Mutations in a minibinder against a Roseobacteraceae GAF domain-containing protein

The target is a GAF domain-containing protein from Roseobacteraceae.

Target sequence: MTDTTQVLAKFTNSLSAATSEEGAFDALCTLIKATVGAKLFTIMSSDTDVMVSRRAYTDDAVNYPTSGEKPIKLDRWFDQVLTRQEAFVSNTLADIDTVFPDAELIGKLGCGSVVNLPLIVGGKVIATMNILHEEGYYTPERVALIHDKLRLPAMATCAVAMLLRD

Starting binder sequence: MSEESDEDRVERYRLRRLLLRIMRRFVERYESSPGGSLSDDEWEELSEMIDEIMEELRRRFRRGRP

Folding the sequences together gives this model.
């Protein structure tokens, strides 16, 4: 649709004008919410050389605040997303509960589906873009939209964020 | 003092300009064909350009990590 094209152009202008890491991720968050949709949007920064991650950006600081670096937990999610570099997609709260200890809070926020998209540089995952919505929301069509139109914007945002990081 | 050097300022400008060019090409693809998608070749080219920028950023702003 022409609406997606207009939103991508607006995102590009916002990203070019960003003056802070948070501003860059605000632009991406706006793009995601105007295209594929999300009730919750976060960025987890990852460094698999030293096995730490941190929440670098959130649109819900009350429930999911940004954080300092924490050790990466070696579990099946780590194997799938950080090692095999495959997106994690779940469309039920029950499936989310098998992986995420915060499934109760996720449910309270009206969410029951998730996409964790790895962002890859030099063969390593340097961040994940994490979006959540109601159960059944991330259909194959929405997942395809993410891969086709939203991966490059997410990578570009990470690059701008690094340029603006003090 | 930790003021940014002239070389660093020029490099930041260059990298921002490259990112804008990548995003402009990405948007132009959909402006000419709103329902279309990137070919595999276009995807690879644009993602490699972003990858190169990210690697340069990691080299310049590394905090002593390998």

All structures and binding changes described here are computational predictions, and none has been checked by experiment.

1. Would Arg12Met make the binder better? Probably not; predicted binding is worse, and the starting design remains the parent sequence. In the binder's first helix, Arg12 rests against target Leu163 and hydrogen-bonds to its backbone. Methionine keeps the packing but cannot make that bond. Binder Leu57 also loses contact with target Met162, and binder Arg58 approaches the similarly charged target Lys124, so the loss may have several causes.

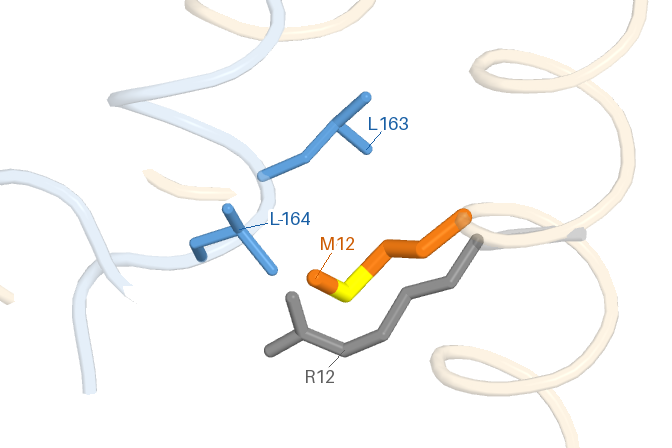
Arg12Met near target Leu163 and Leu164, with the old side chain gray, the new one orange and target residues blue. Dashes in these pictures mark polar contacts in a single prediction; the discussion ignores those that don't recur across predictions.

2. Does Pro34Leu improve binding to the target? No, it makes predicted binding far worse and is discarded. Pro34, in a binder loop, only grazes target Thr5 and Lys149, yet the leucine variant cannot be placed reliably on the target. Proline's rigidity may help shape the connection between the binder's helices.

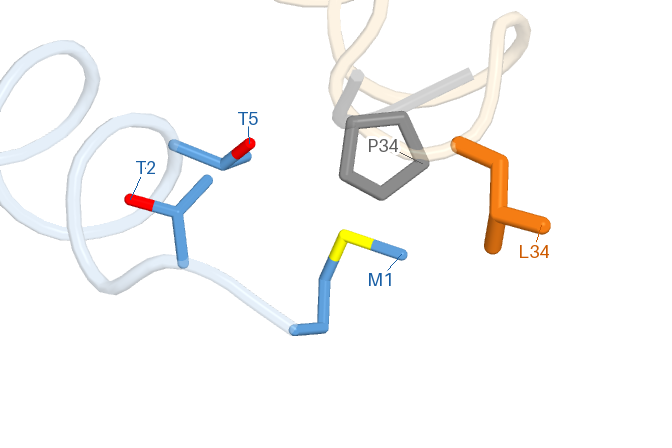
Pro34Leu with target Met1, Thr2 and Thr5.

3. Is the Leu20Ile variant a gain, a loss or neutral for binding? It is a predicted gain and becomes the parent sequence. Leu20, in the binder's first helix, lies against target Ser16, while isoleucine reaches target Leu15 as well. The two side chains are equal in size, so branching nearer the backbone probably fits this stretch of target helix better.

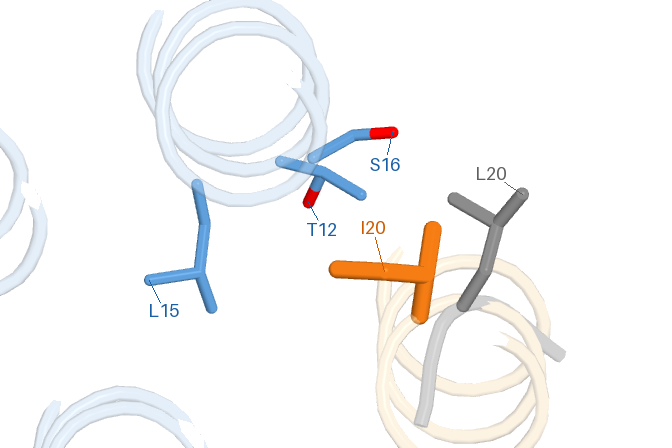
Leu20Ile beside target Thr12, Leu15 and Ser16.

4. What does Ile22Tyr do to the interaction with the target? It loosens the modelled interaction greatly, so isoleucine stays. Neither residue at this position in the binder's first helix touches the target consistently. Binder Arg58 again nears target Lys124, but the contacts hardly explain so large a loss. The bulky ring might disturb the binder's own packing.

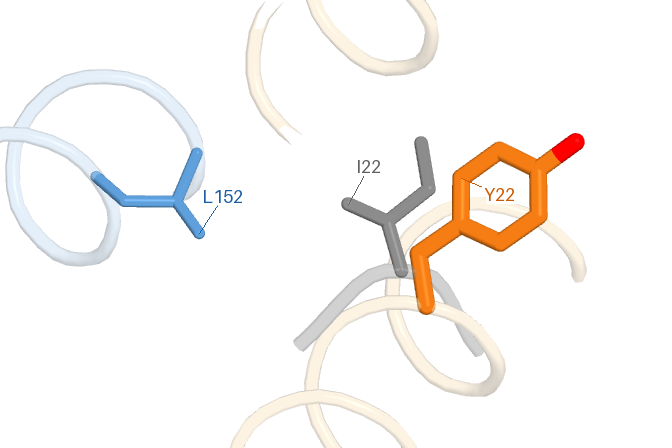
Ile22Tyr with target Leu152.

5. Would Leu38Ile make a better binder? Probably not; predicted binding looks unchanged, and the parent sequence stands. This binder loop position makes no lasting contact with the target in either form, so the altered branching has no evident surface to exploit.

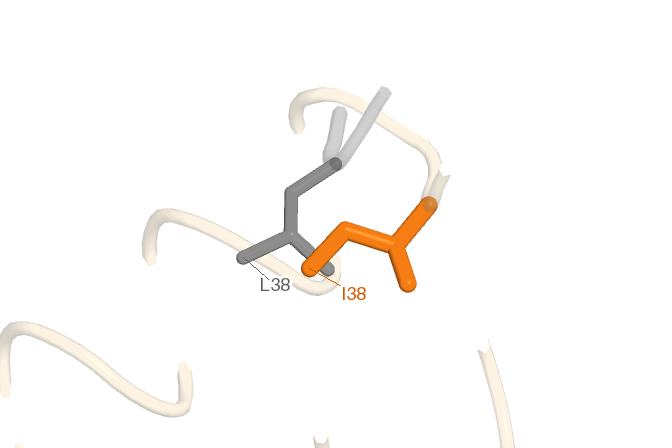
Leu38Ile, with no target residue near enough to show.

6. Does Leu19Asp strengthen binding? No, computed binding is far worse, and the mutation is dropped. Leu19, in the binder's first helix, covers target Ala159 and Val160. With aspartate, no dependable bound arrangement emerges. A likely reason is the cost of burying a charge against a nonpolar patch that offers it no partner.

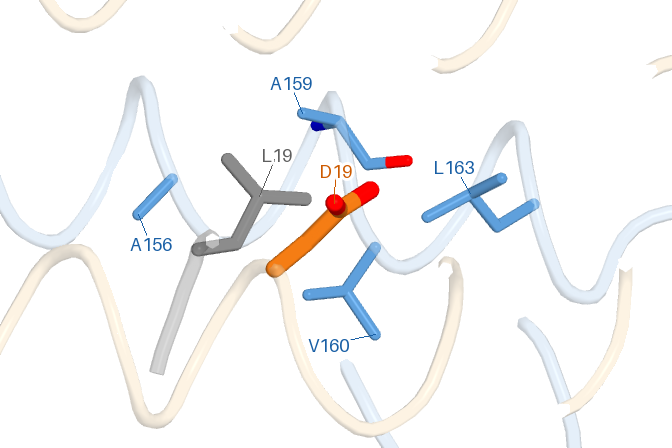
Leu19Asp laid onto the parent's pose, with target Ala156, Ala159, Val160 and Leu163.

7. Does Glu55Gln count as a gain, a loss or neutral? It counts as a predicted gain and joins Leu20Ile in the parent sequence. Glu55, in the binder's second helix, has no stable target contact, whereas glutamine settles against Gly122 in a target loop. Removing the charge while keeping the length may make that close approach easier.

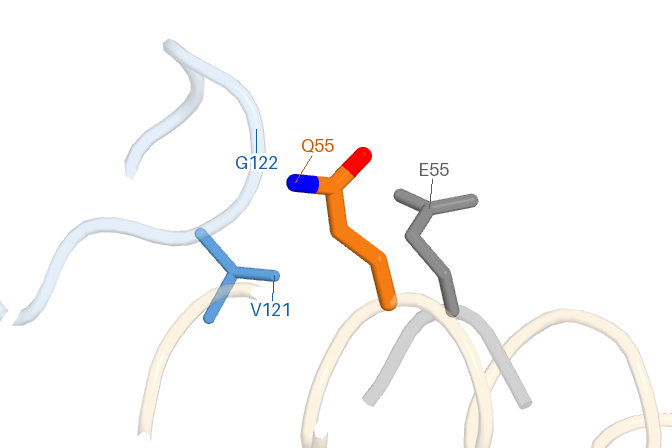
Glu55Gln beside target Val121 and Gly122.

8. How does Tyr30Leu affect the interaction? It is predicted to tighten it and is carried forward. Tyr30, in the binder's first helix, touches target Thr5 and Lys149 and hydrogen-bonds to the backbone of target Asp148. Leucine retains only the Lys149 contact, so the contacts do not explain the improvement. Its smaller size or stronger preference for helices may help.

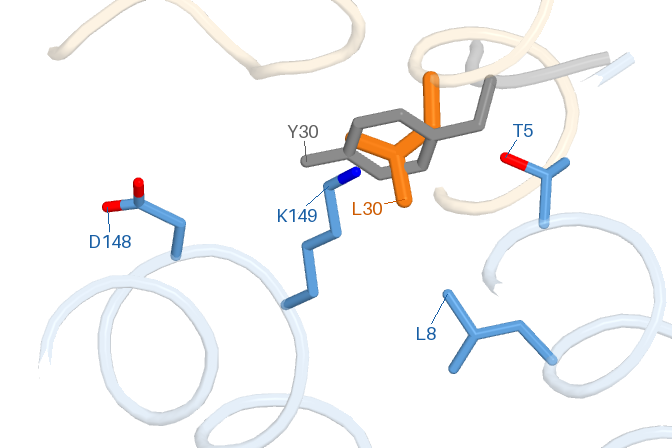
Tyr30Leu with target Thr5, Leu8, Asp148 and Lys149.

9. Would Pro66Gln improve the binder? Probably not; modelled binding is about the same, and proline stays. In this comparison, neither residue at the binder's last position engages the target steadily, which fits the lack of effect.

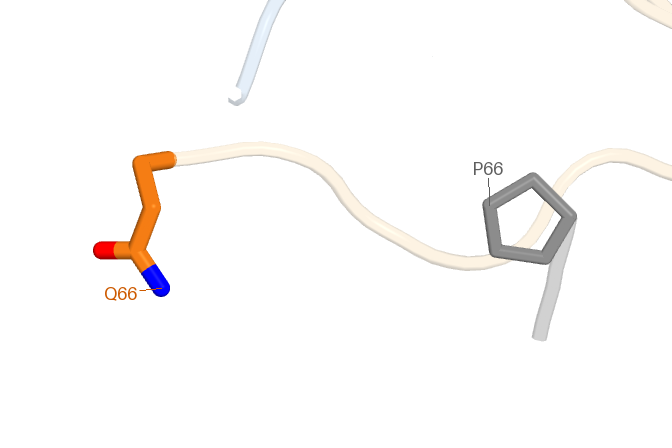
Pro66Gln, with the old binder laid onto the new pose and no target residue near enough to show.

10. Does Gly36Asp improve binding? No, the prediction is roughly neutral, and glycine is retained. This binder loop residue hydrogen-bonds to target Lys149 through its own backbone, as aspartate also does, so the added side chain seems to contribute little. A new contact between binder Met54 and target Met162 brings no clear benefit.

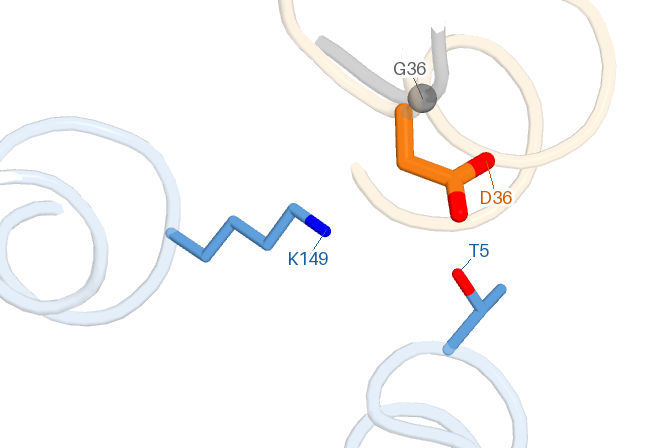
Gly36Asp with target Thr5 and Lys149.

11. Is Arg12His a gain, a loss or neutral? It is computed to be neutral, so the parent sequence keeps arginine. Histidine still leans on target Leu163 but lacks the hydrogen bond to its backbone, while binder Met54 and Phe61 gain contact with target Met162. Histidine and methionine both forfeit the bond and only methionine fares worse, suggesting that packing around Met162 may make the difference.

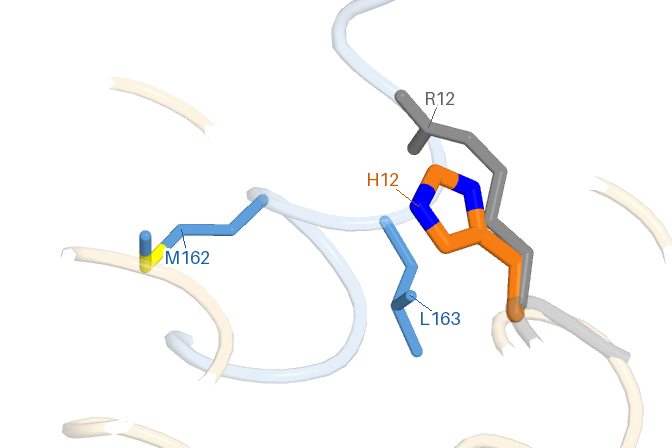
Arg12His near target Met162 and Leu163.

12. What does Met54Trp do to the interaction? Nothing notable; the predicted interaction holds, and methionine stays. Met54, in the binder's second helix, meets target Val121, Cys158 and Ala159. Tryptophan trades Cys158 for target Ile126 and Met162. Meanwhile, binder Trp43 picks up target Met155 and binder Gln55 loses target Gly122. This hydrophobic patch appears to accept a larger residue, with gains and losses cancelling.

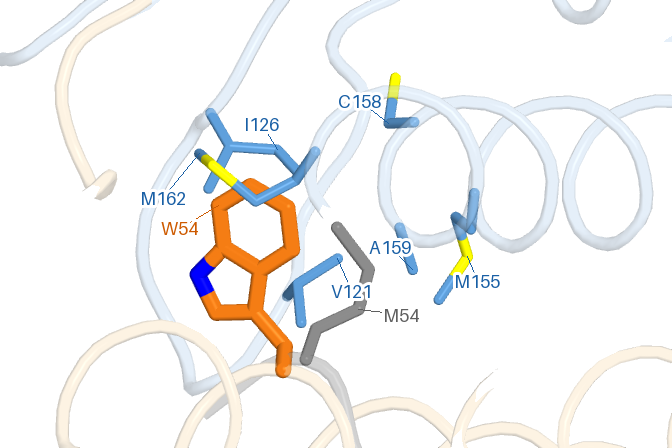
Met54Trp among target Val121, Ile126, Met155, Cys158, Ala159 and Met162.

13. Would Phe26Met make the binder better? Probably not; computed binding looks unchanged, and the mutation is set aside. Phe26, in the binder's first helix, sits against target Leu8, Lys149, Leu152 and Pro153, and methionine keeps all but Leu8. Binder Leu30 gains target Thr5 as binder Met23 loses target Phe11. A flexible hydrophobic chain apparently serves about as well as the ring.

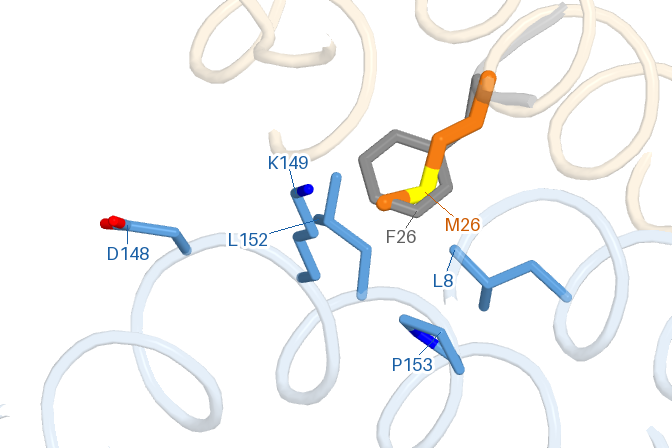
Phe26Met with target Leu8, Asp148, Lys149, Leu152 and Pro153.

14. Does Glu31Ile help binding? No, it is expected to be roughly neutral, and the parent sequence is unaltered. Both side chains reach from the binder's first helix to target Thr5, which suggests that this contact does not depend on charge.

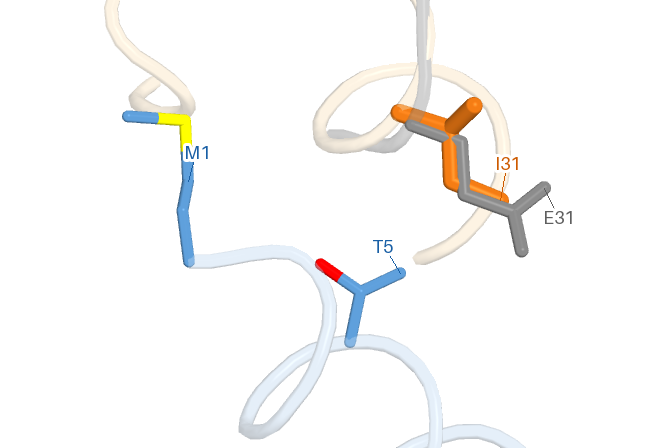
Glu31Ile near target Met1 and Thr5.

15. Is the Arg58Ile variant a gain, a loss or neutral? It is a modelled gain and becomes the parent sequence. In the binder's second helix, Arg58 lies against target Ile126, whereas isoleucine meets target Met162. Binder Met54 now also touches Met162, and binder Phe61 reaches target Leu163. A nonpolar residue seems to consolidate this hydrophobic cluster, even though binder Arg62 comes near the like charge of target Arg165.

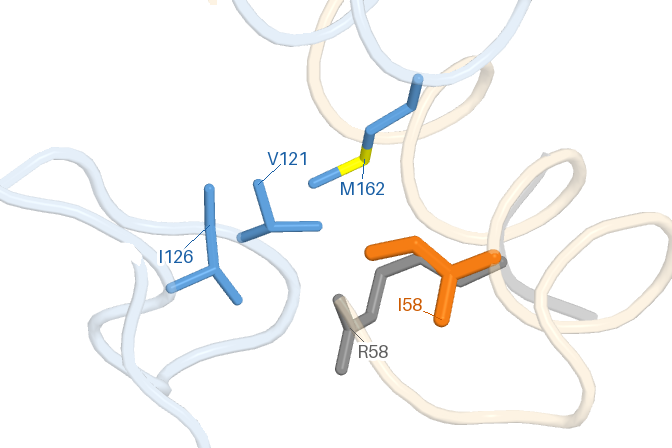
Arg58Ile with target Val121, Ile126 and Met162.

16. What does Ile58Val do to the interaction? It loosens the predicted interaction, so isoleucine stays. One carbon shorter, valine only brushes target Met162. Binder Met54, Phe61 and Arg62 also lose their packing against target Met162, Leu163 and Arg165, respectively. The position seems to need reach as well as nonpolar character.

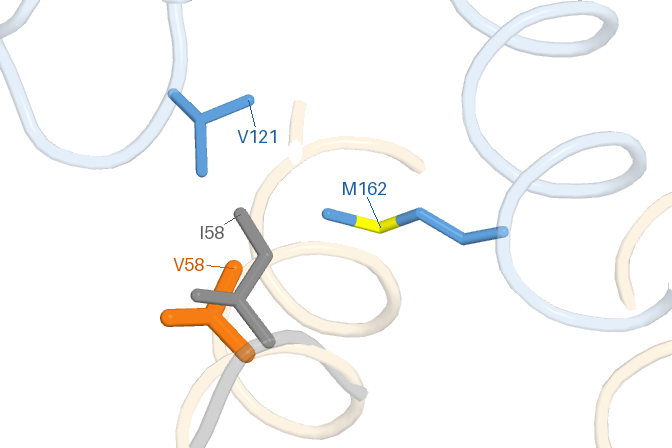
Ile58Val with target Val121 and Met162.

The best design overall carries Leu20Ile/Tyr30Leu/Glu55Gln/Arg58Ile and is predicted to bind far better than the starting design, with a confidently modelled interface.

Final binder sequence: MSEESDEDRVERYRLRRLLIRIMRRFVERLESSPGGSLSDDEWEELSEMIDEIMQELIRRFRRGRP

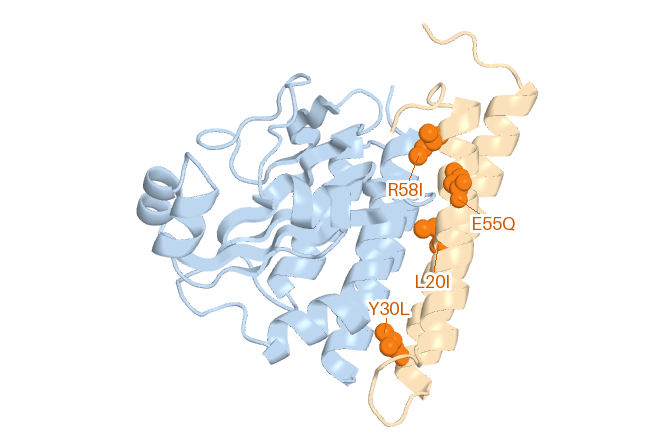
The whole final complex, with the target pale blue, the binder pale orange and side chains that differ from the start as orange spheres.

The predictions favor a binder whose two helices lay hydrophobic side chains across the target's helical face. From the first binder helix, Leu19, Met23, Phe26 and Val27 cover a surface that includes target Leu8, Phe11, Pro153, Ala156 and Val160. From the second, Trp43, Leu46, Ile50, Met54 and Leu57 follow the target from Arg151 to Leu163. Binder Arg12, Arg16 and Asp51 add hydrogen bonds to the target's backbone.

Among the binder positions varied, the predictions favor isoleucine at 20 and 58, leucine at 19 and 30, and uncharged glutamine at 55. Positions 26 and 54 accept either methionine or the aromatic residue tried, and position 12 accepts arginine or histidine. The changes to avoid are aspartate at 19, tyrosine at 22, leucine in place of the loop proline at 34 and, less severely, methionine at 12 or the shorter valine at 58.